A minibinder for a medaka V-set domain, edit by edit

The starting design is a 92-residue minibinder that rests its third and fourth helices against an immunoglobulin V-set domain-containing protein from the medaka, Oryzias latipes. Nobody measured binding here; every structure and outcome is a computed prediction.

Target sequence: SSFAFLYEINIEGFEGEQTSFLCSHKLASSRKKYFCKDPCNKDEDILATVVPGGRTVKGRLSLKDFGDGVFSVTFNPLQLSDTHLYYCAVERLGFVTYTSVDIRVQKGAWIIISSYYDLSYSVIYVLINWRENQLL

Starting binder: MDFYAALKIVVKAYIDGDDFEIAIDKFLEEYIDFESFKFQMEDMLLDILAEEFGIDDDSDEEDEDKVEELVAKIYEAIKERYKKYLEEKEKQ

This is the structural model for those sequences.
């Protein structure tokens, strides 16, 4: 049977621009988290790891853990080669829980912000509110 | 029956000490493509078990650890039964 669920987080952006999004997980405030590239089954697929309350920068990629089970992922800048399926991962006791992230990067063209809000309102809403709370 | 509801039945059987293997077999008859759910199964088990035991983000770490340990046990039991199911099906 076809599994109709495609991806939990869908990011569209243009090369040369910055993009950020949040990964939120239940029961994750004290857990180590990481961002990995599909298939996420080898250490080399792990792009960056962050501890609770910490921050990690690896080239164009940065992760920030807010200590409450949420962490942010930022690409600055996006490149065409960033187009791929990724996962936000939370290390658990004996397993890992994942949130799928599909990132698609297009050649230098204008971004129409309203269309992204229509595609994933709850995720976009969390990102906007989280960014504003970051400065507090 | 949807996948999440079916998984709850398996979890309830485990917790109650009922015919767990029978519950898994019935689950597998409906959802034979186990690999399609690889990245979702453990997350769903975590949600189900947290709800069952009343564990939320305000719970202490010991209670969270116990729930996560149970997720791992149930998932491994389902995986082991799935392998047997496939072996038995190939002999037919």
């Amino acid at each position: 049977s076809s599994f109709a669920f495609l991806y939990e987080i869908n990011i569209e952006g243009f090369e040369g621009e910055q993009t950020s999004f949040l990964c939120s997980h239940k029961l994750a405030s004290s857990r180590k988290k990481y961002f990995c590239k599909d298939p996420c089954n080898k250490d080399e697929d792990i792009l960056a790891t962050v501890v609770p309350g910490g921050r990690t920068v690896k080239g164009r990629l940065s992760l920030k853990d807010f200590g409450d089970g949420v962490f942010s992922v930022t690409f600055n800048p996006l490149q065409l080669s960033d187009t791929h399926l990724y996962y936000c991962a939370v290390e658990r006791l004996g397993f890992v829980t994942y949130t799928s992230v599909d990132i698609r990067v297009q050649k230098g063209a204008w971004i129409i912000i309203s269309s992204y809000y229509d595609l994933s309102y709850s995720v976009i809403y969390v990102l906007i509110n989280w960014r504003e709370n970051q400065l507090l | 029956m949807d996948f999440y509801a079916a998984l709850k039945i398996v979890v309830k059987a485990y917790i109650d000490g009922d015919d767990f293997e029978i519950a898994i077999d019935k689950f597998l008859e409906e959802y034979i493509d186990f690999e399609s759910f690889k990245f979702q199964m453990e997350d769903m088990l975590l949600d189900i078990l947290a709800e069952e035991f009343g564990i939320d983000d305000d719970s202490d770490e010991e209670d969270e650890d116990k729930v996560e340990e149970l997720v791992a046990k149930i998932y491994e039991a389902i995986k082991e039964r799935y392998k047997k199911y496939l072996e038995e099906k190939e002999k037919q």

Binder helix 3 reaches from the target's helical Phe3, across strand residues Thr97 and Tyr98, to Lys26 and Leu27 in a loop. Helix 4 faces the target loops carrying Arg31, Arg92, Leu93 and Phe95. Each step edits the best design so far, and only improvements carry forward.

Binder Phe39, in helix 3, leans on target Tyr98. True or false: Phe39→His makes a weaker binder? False; predicted binding barely shifts, and the starting design stays. Histidine meets the same tyrosine, so either ring seems to serve.

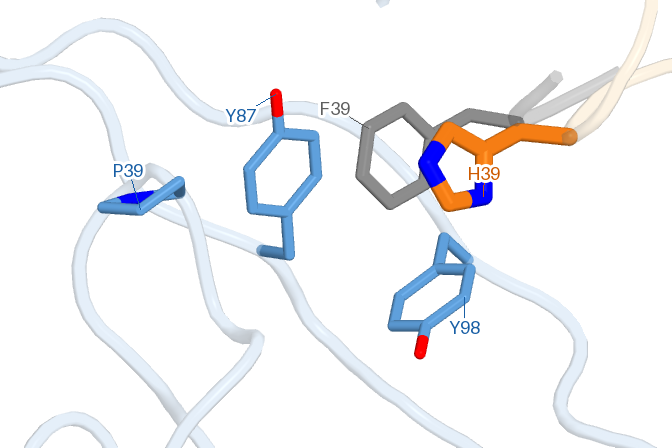
Phe39→His beside target Tyr87 and Tyr98, with the old side chain gray, the new one orange and target residues blue. These views use one predicted model apiece and draw its polar contacts as dashes; the text follows the consensus of the predictions, so the two can differ.

Binder Val71, in helix 4, sits against target Phe95. Would Val71→Met be worth keeping? No, predicted binding declines sharply. The binder no longer finds a reliable position, perhaps because methionine is too long for a space that suits compact valine.

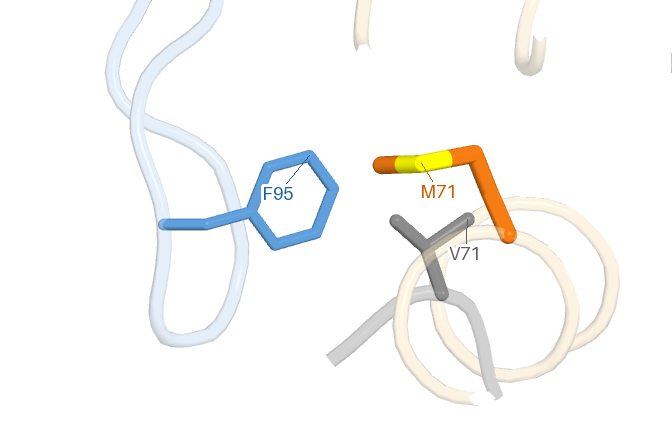
Val71→Met next to target Phe95.

Binder Asp65, also in helix 4, forms a salt bridge with target Arg31 and touches Leu93. Should the Asp65→Ile variant bind worse? Yes, it is expected to. Isoleucine keeps the leucine contact but cannot pair with arginine, a loss that apparently outweighs a new contact between binder Gln40 and target Tyr7.

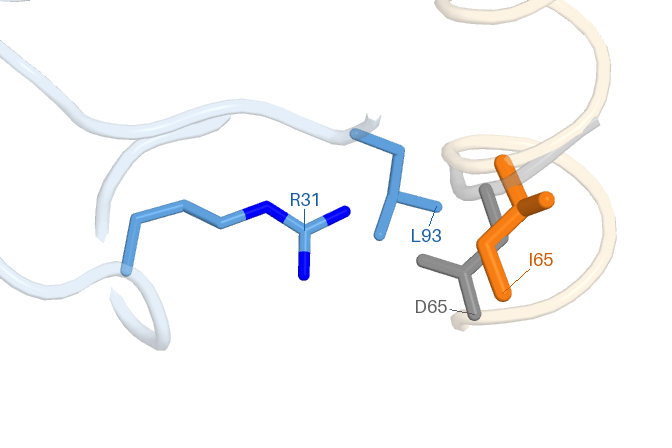
Asp65→Ile with target Arg31 and Leu93.

Imagine Phe39→Tyr + Asp56→Pro + Glu61→Arg + Glu68→Gly. In helix 4, Glu68 pairs with the target's Arg31 and Arg92, touches its Phe95 and hydrogen-bonds to its Leu93 backbone. Phe39 meets target Tyr98, while Asp56 and Glu61 only graze the target. How would affinity compare? It is predicted to be lower. The binder shifts, glycine gives up the glutamate's polar contacts, and Arg61 brings positive charge near target Arg31. Any of these could contribute.

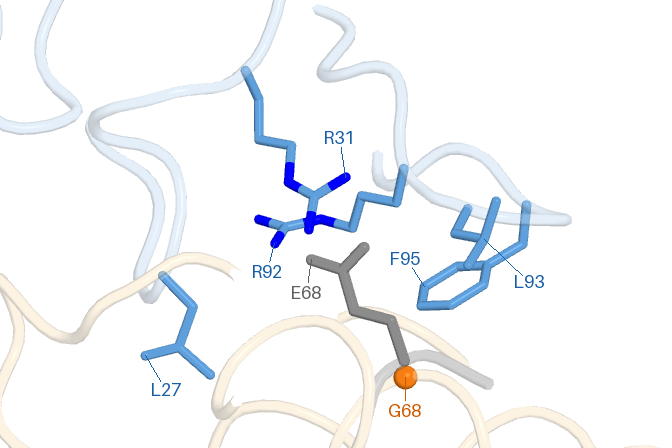
Glu68→Gly among target Arg31, Arg92, Leu93 and Phe95.

Binder Phe37 touches target Phe3, and binder Glu64 touches target Leu27. Is Phe37→Ala + Glu64→Asp + Glu68→Trp + Val71→Ile, which also alters the contacts around target Phe95, harmful or helpful? Very harmful in the prediction, leaving no dependable binding arrangement. Bulky tryptophan in place of an arginine-paired acid is one suspect among several.

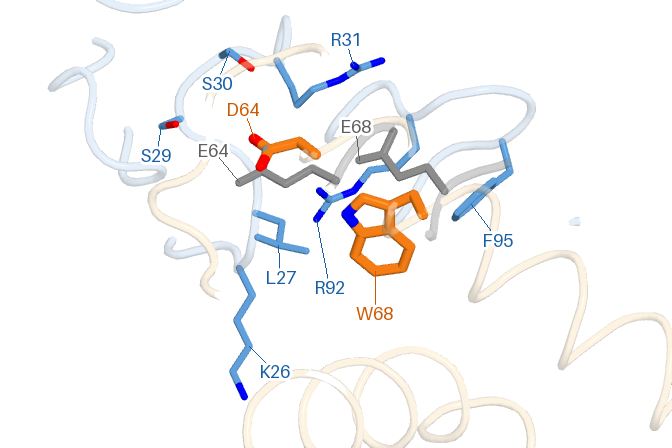
Glu68→Trp and Glu64→Asp near target Leu27, Arg31, Arg92 and Phe95.

In helix 3, binder Phe37, Asp43 and Leu46 meet target Phe3, Thr97 and Leu27, respectively. Is Phe37→Met + Asp43→Gly + Leu46→Met + Glu68→Arg a neutral change? No, it is predicted to be severely detrimental, and the binder's placement becomes uncertain. Glycine may loosen the helix, and the target's arginines may repel the new one.

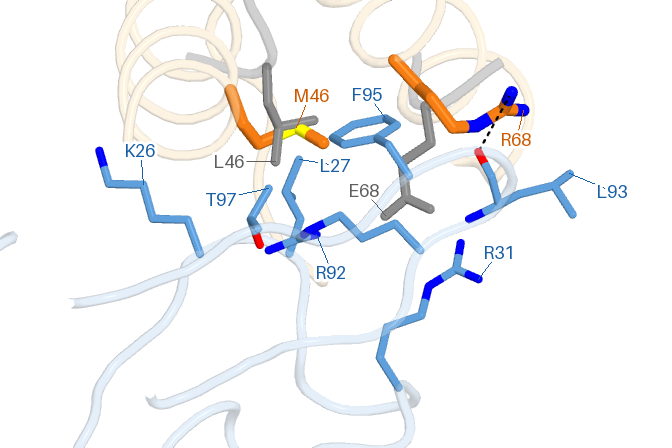
Glu68→Arg and Leu46→Met near target Leu27, Arg31, Arg92 and Thr97.

The next step changes only the binder glutamate that bridges target Arg31 and Arg92. True or false: Glu68→Ser weakens binding? True, as modelled. Serine still touches target Phe95, but the salt bridges and backbone hydrogen bond vanish. The position seems to need more reach, a negative charge, or both.

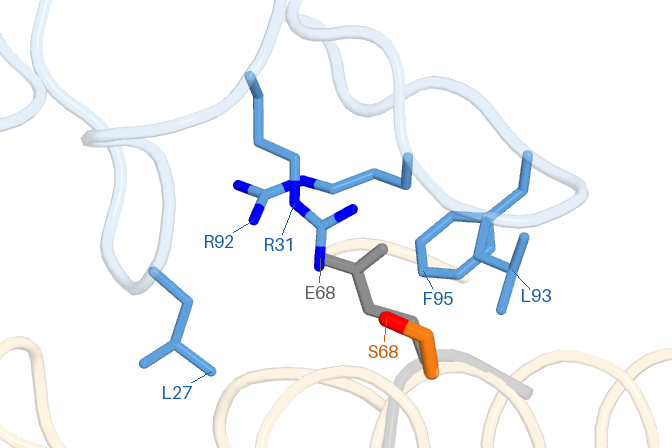
Glu68→Ser with target Arg31, Arg92, Leu93 and Phe95.

Binder Ala50, in helix 3, just brushes target Leu27. If Ala50→Glu were adopted, would it be worth keeping? No, computed binding falls steeply, with no trustworthy complex. So light a contact hardly explains this, though a larger, charged side chain may fit poorly beside the hydrophobic leucine.

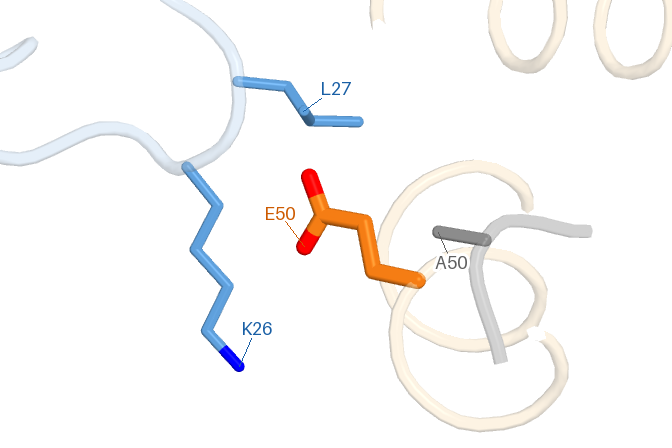
Ala50→Glu beside target Lys26 and Leu27.

Glu68→Asn puts a neutral amide where the binder's acid meets the target arginines. Should this variant bind worse than the best design so far? Yes, that is the prediction. Asparagine hydrogen-bonds to target Arg92 and touches Leu93 and Phe95, but forms no salt bridge. As with serine, polarity seems a poor substitute for glutamate's charge and length.

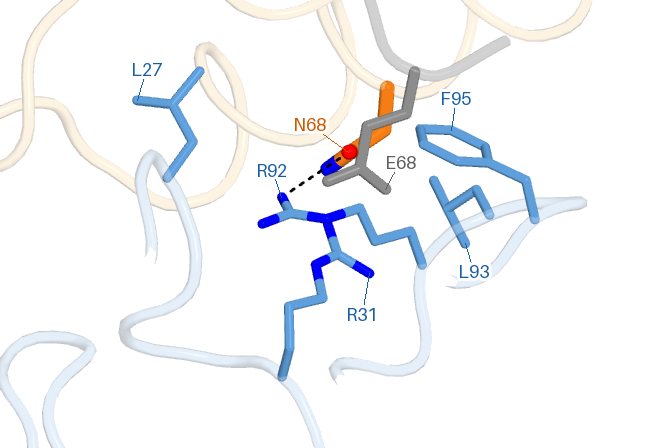
Glu68→Asn with target Arg31, Arg92, Leu93 and Phe95.

Picture a binder differing only by Phe37→Tyr + Ile55→Met + Glu61→Met + Val71→Leu. Phe37, loop residue Ile55 and Val71 rest on target Phe3, Leu27 and Phe95, while Glu61 skims target Ser30 and Arg31. How would its affinity compare? The computed affinity is far lower, and no convincing fit emerges. Reshaping several hydrophobic contacts together may spoil the match, but no single edit can be blamed.

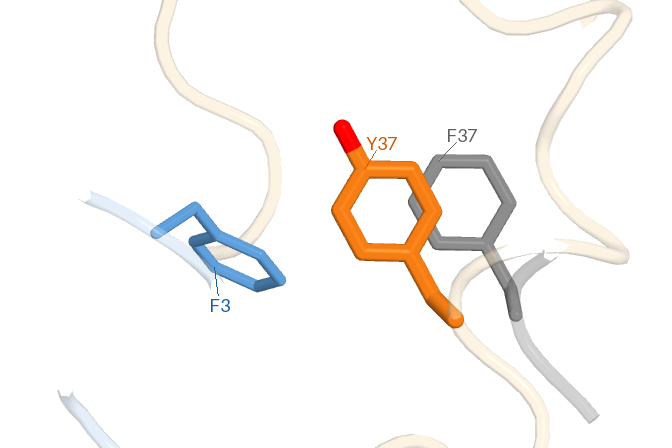
Phe37→Tyr against target Phe3.

Binder Asp47, in helix 3, makes a salt bridge with target Lys26. Is Asp47→Ser harmful or helpful? Neither; it is predicted to be roughly neutral and is not kept. Serine hydrogen-bonds to the lysine while binder Asp43 takes over the salt bridge, which probably cushions the loss.

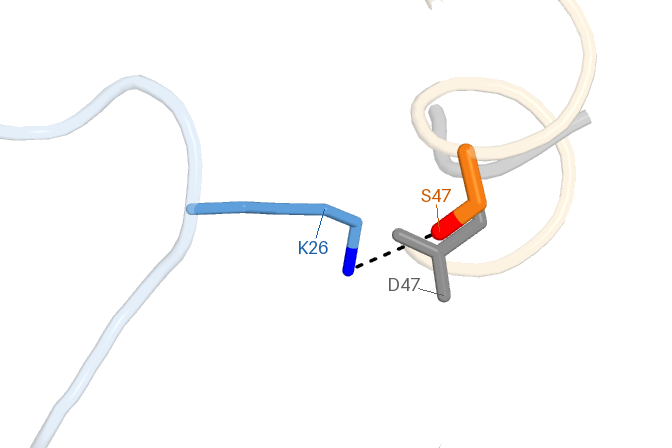
Asp47→Ser beside target Lys26.

Binder Phe37 and Val71 contact target Phe3 and Phe95, whereas Gln40 only grazes target Phe5, and Glu61 target Ser30 and Arg31. Is Phe37→Leu + Gln40→Ile + Glu61→Leu + Val71→Met neutral for binding? No, the modelled effect is strongly detrimental, and the binder cannot be placed reliably. Val71→Met does this alone, so it may be enough here too.

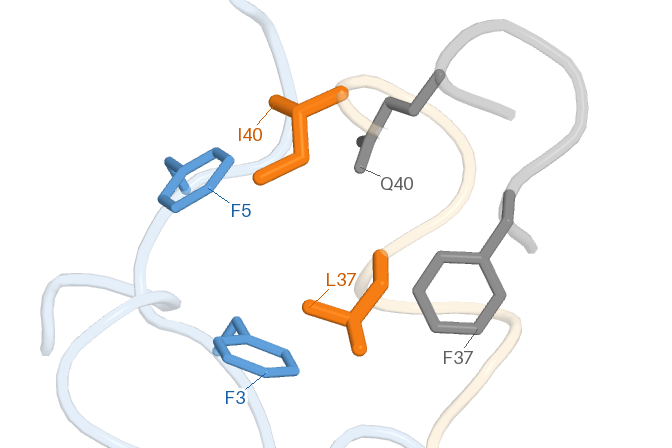
Gln40→Ile and Phe37→Leu near target Phe3 and Phe5.

Binder Asp43 lies against Thr97 on a target strand. True or false: Asp43→His makes a weaker binder? False; it is predicted to bind much more strongly and becomes the best design so far. Histidine keeps the Thr97 contact, reaches target Tyr7 and His25, and hydrogen-bonds to the target's Tyr98 backbone. A ring that can both pack and hydrogen-bond seems well suited to these aromatic surroundings. Binder Tyr4, Gln40 and Met44 also gain contacts near the target's N-terminus, although binder Asp47 loses its salt bridge.

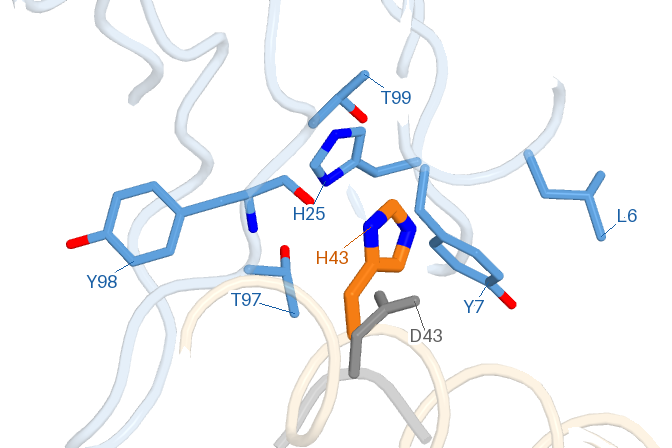
Asp43→His among target Tyr7, His25, Thr97 and Tyr98.

With His43 in place, binder Phe39 touches target Tyr87 and Tyr98, Asp56 brushes target Leu27, and Glu51 and Glu69 have no steady partner. Would Phe39→Asn + Glu51→Asp + Asp56→Ser + Glu69→Lys be worth keeping? Yes, predicted binding improves, and all four edits carry forward. Asp51 forms a salt bridge with target Lys26, Lys69 lies against target Leu93, Asn39 retains Tyr98, and Ser56 makes no lasting contact. The new grip on the target loops may explain the gain, though no edit is tested alone.

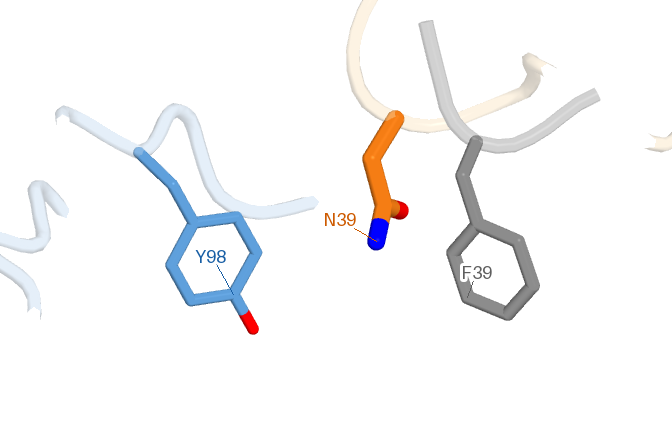
Phe39→Asn beside target Tyr98, with the old binder laid onto the new pose.

Binder Glu64 now lies along the target loop from Leu27 to Arg31, with backbone hydrogen bonds and a salt bridge. Asp47 meets target Tyr7 and Lys26, Ser59 touches target Leu27, and Glu68 still holds the arginines. Should Asp47→Leu + Ser59→Phe + Glu64→Met + Glu68→Gln bind worse? Yes, it is expected to bind far worse, with no credible placement. Stripping acids from a surface that faces positively charged loops is a likely cause.

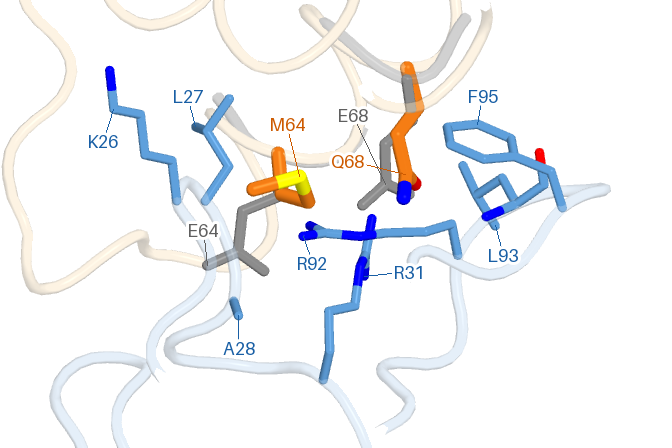
Glu64→Met and Glu68→Gln near target Leu27, Arg31 and Arg92, with the variant laid onto the earlier design's pose.

Imagine instead Met44→Tyr + Ser59→Arg + Glu68→Arg + Val71→Leu. Met44, in helix 3, nestles among target Phe3, Leu6 and Tyr7, and the others meet target Leu27, the arginines and Phe95. How would affinity compare? It is predicted to be lower. Tyr44 loses target Phe3, Arg59 leaves target Leu27, and Arg68 touches only target Leu93, while Leu71 keeps its contact. The missing salt bridges probably contribute, given the single edits at position 68.

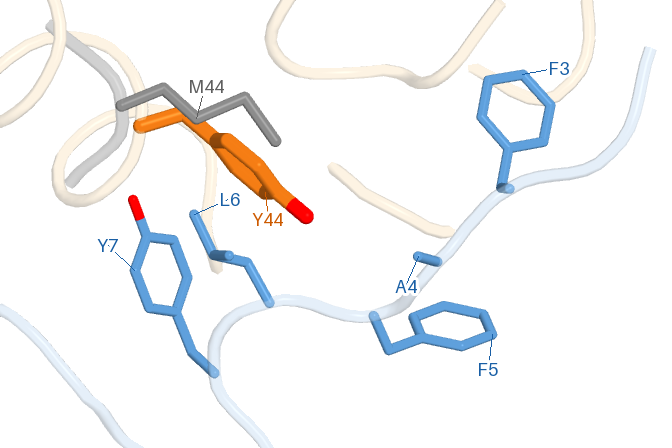
Met44→Tyr beside target Phe3, Leu6 and Tyr7.

In the best design so far, binder Glu61 touches target Ser30 and pairs with Arg31. Is Glu61→Arg harmful or helpful? Harmful, by prediction. The new arginine finds no steady partner, plausibly because target Arg31 repels it, and binder Tyr4, Asn39 and Leu46 also lose contacts.

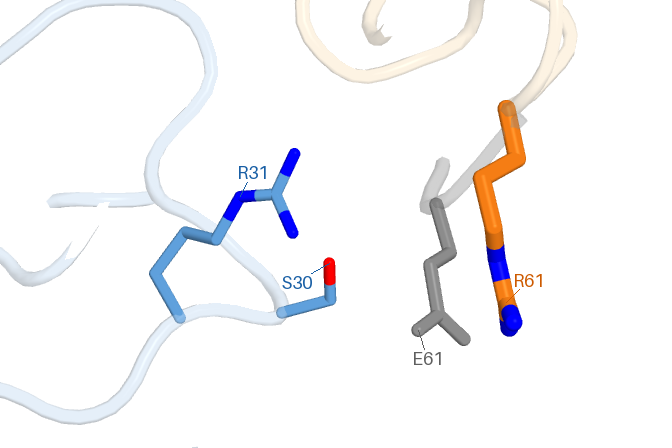
Glu61→Arg near target Ser30 and Arg31.

The best design overall carries Phe39→Asn + Asp43→His + Glu51→Asp + Asp56→Ser + Glu69→Lys. It is predicted to bind far better than the start, with a confidently modelled interface.

Final binder: MDFYAALKIVVKAYIDGDDFEIAIDKFLEEYIDFESFKNQMEHMLLDILADEFGISDDSDEEDEDKVEKLVAKIYEAIKERYKKYLEEKEKQ

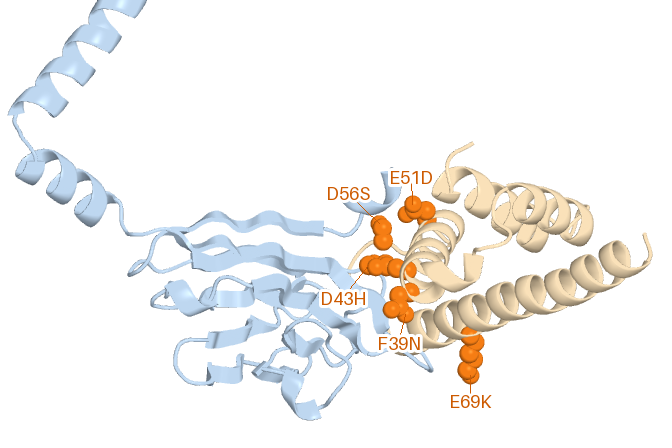
The final complex, with the target pale blue, the binder pale orange and side chains that differ from the start as orange spheres.

Against this target, the predictions favor histidine at binder position 43, between target Tyr7, His25 and Thr97. They also favor an acidic helix 4, with Glu61, Asp65 and Glu68 facing the target's arginines, each supported by a single edit. Binder Glu64 and Met44 look useful too, as do Asp51 and Lys69, but that evidence comes from contacts and combined edits.

Compact Ala50 and Val71 appear to suit target Leu27 and Phe95, while binder positions 39 and 47 tolerate some change. The predictions argue against removing or reversing the charges facing the target's arginines, placing glutamate at 50 or methionine at 71, and reshaping several hydrophobic contacts at once.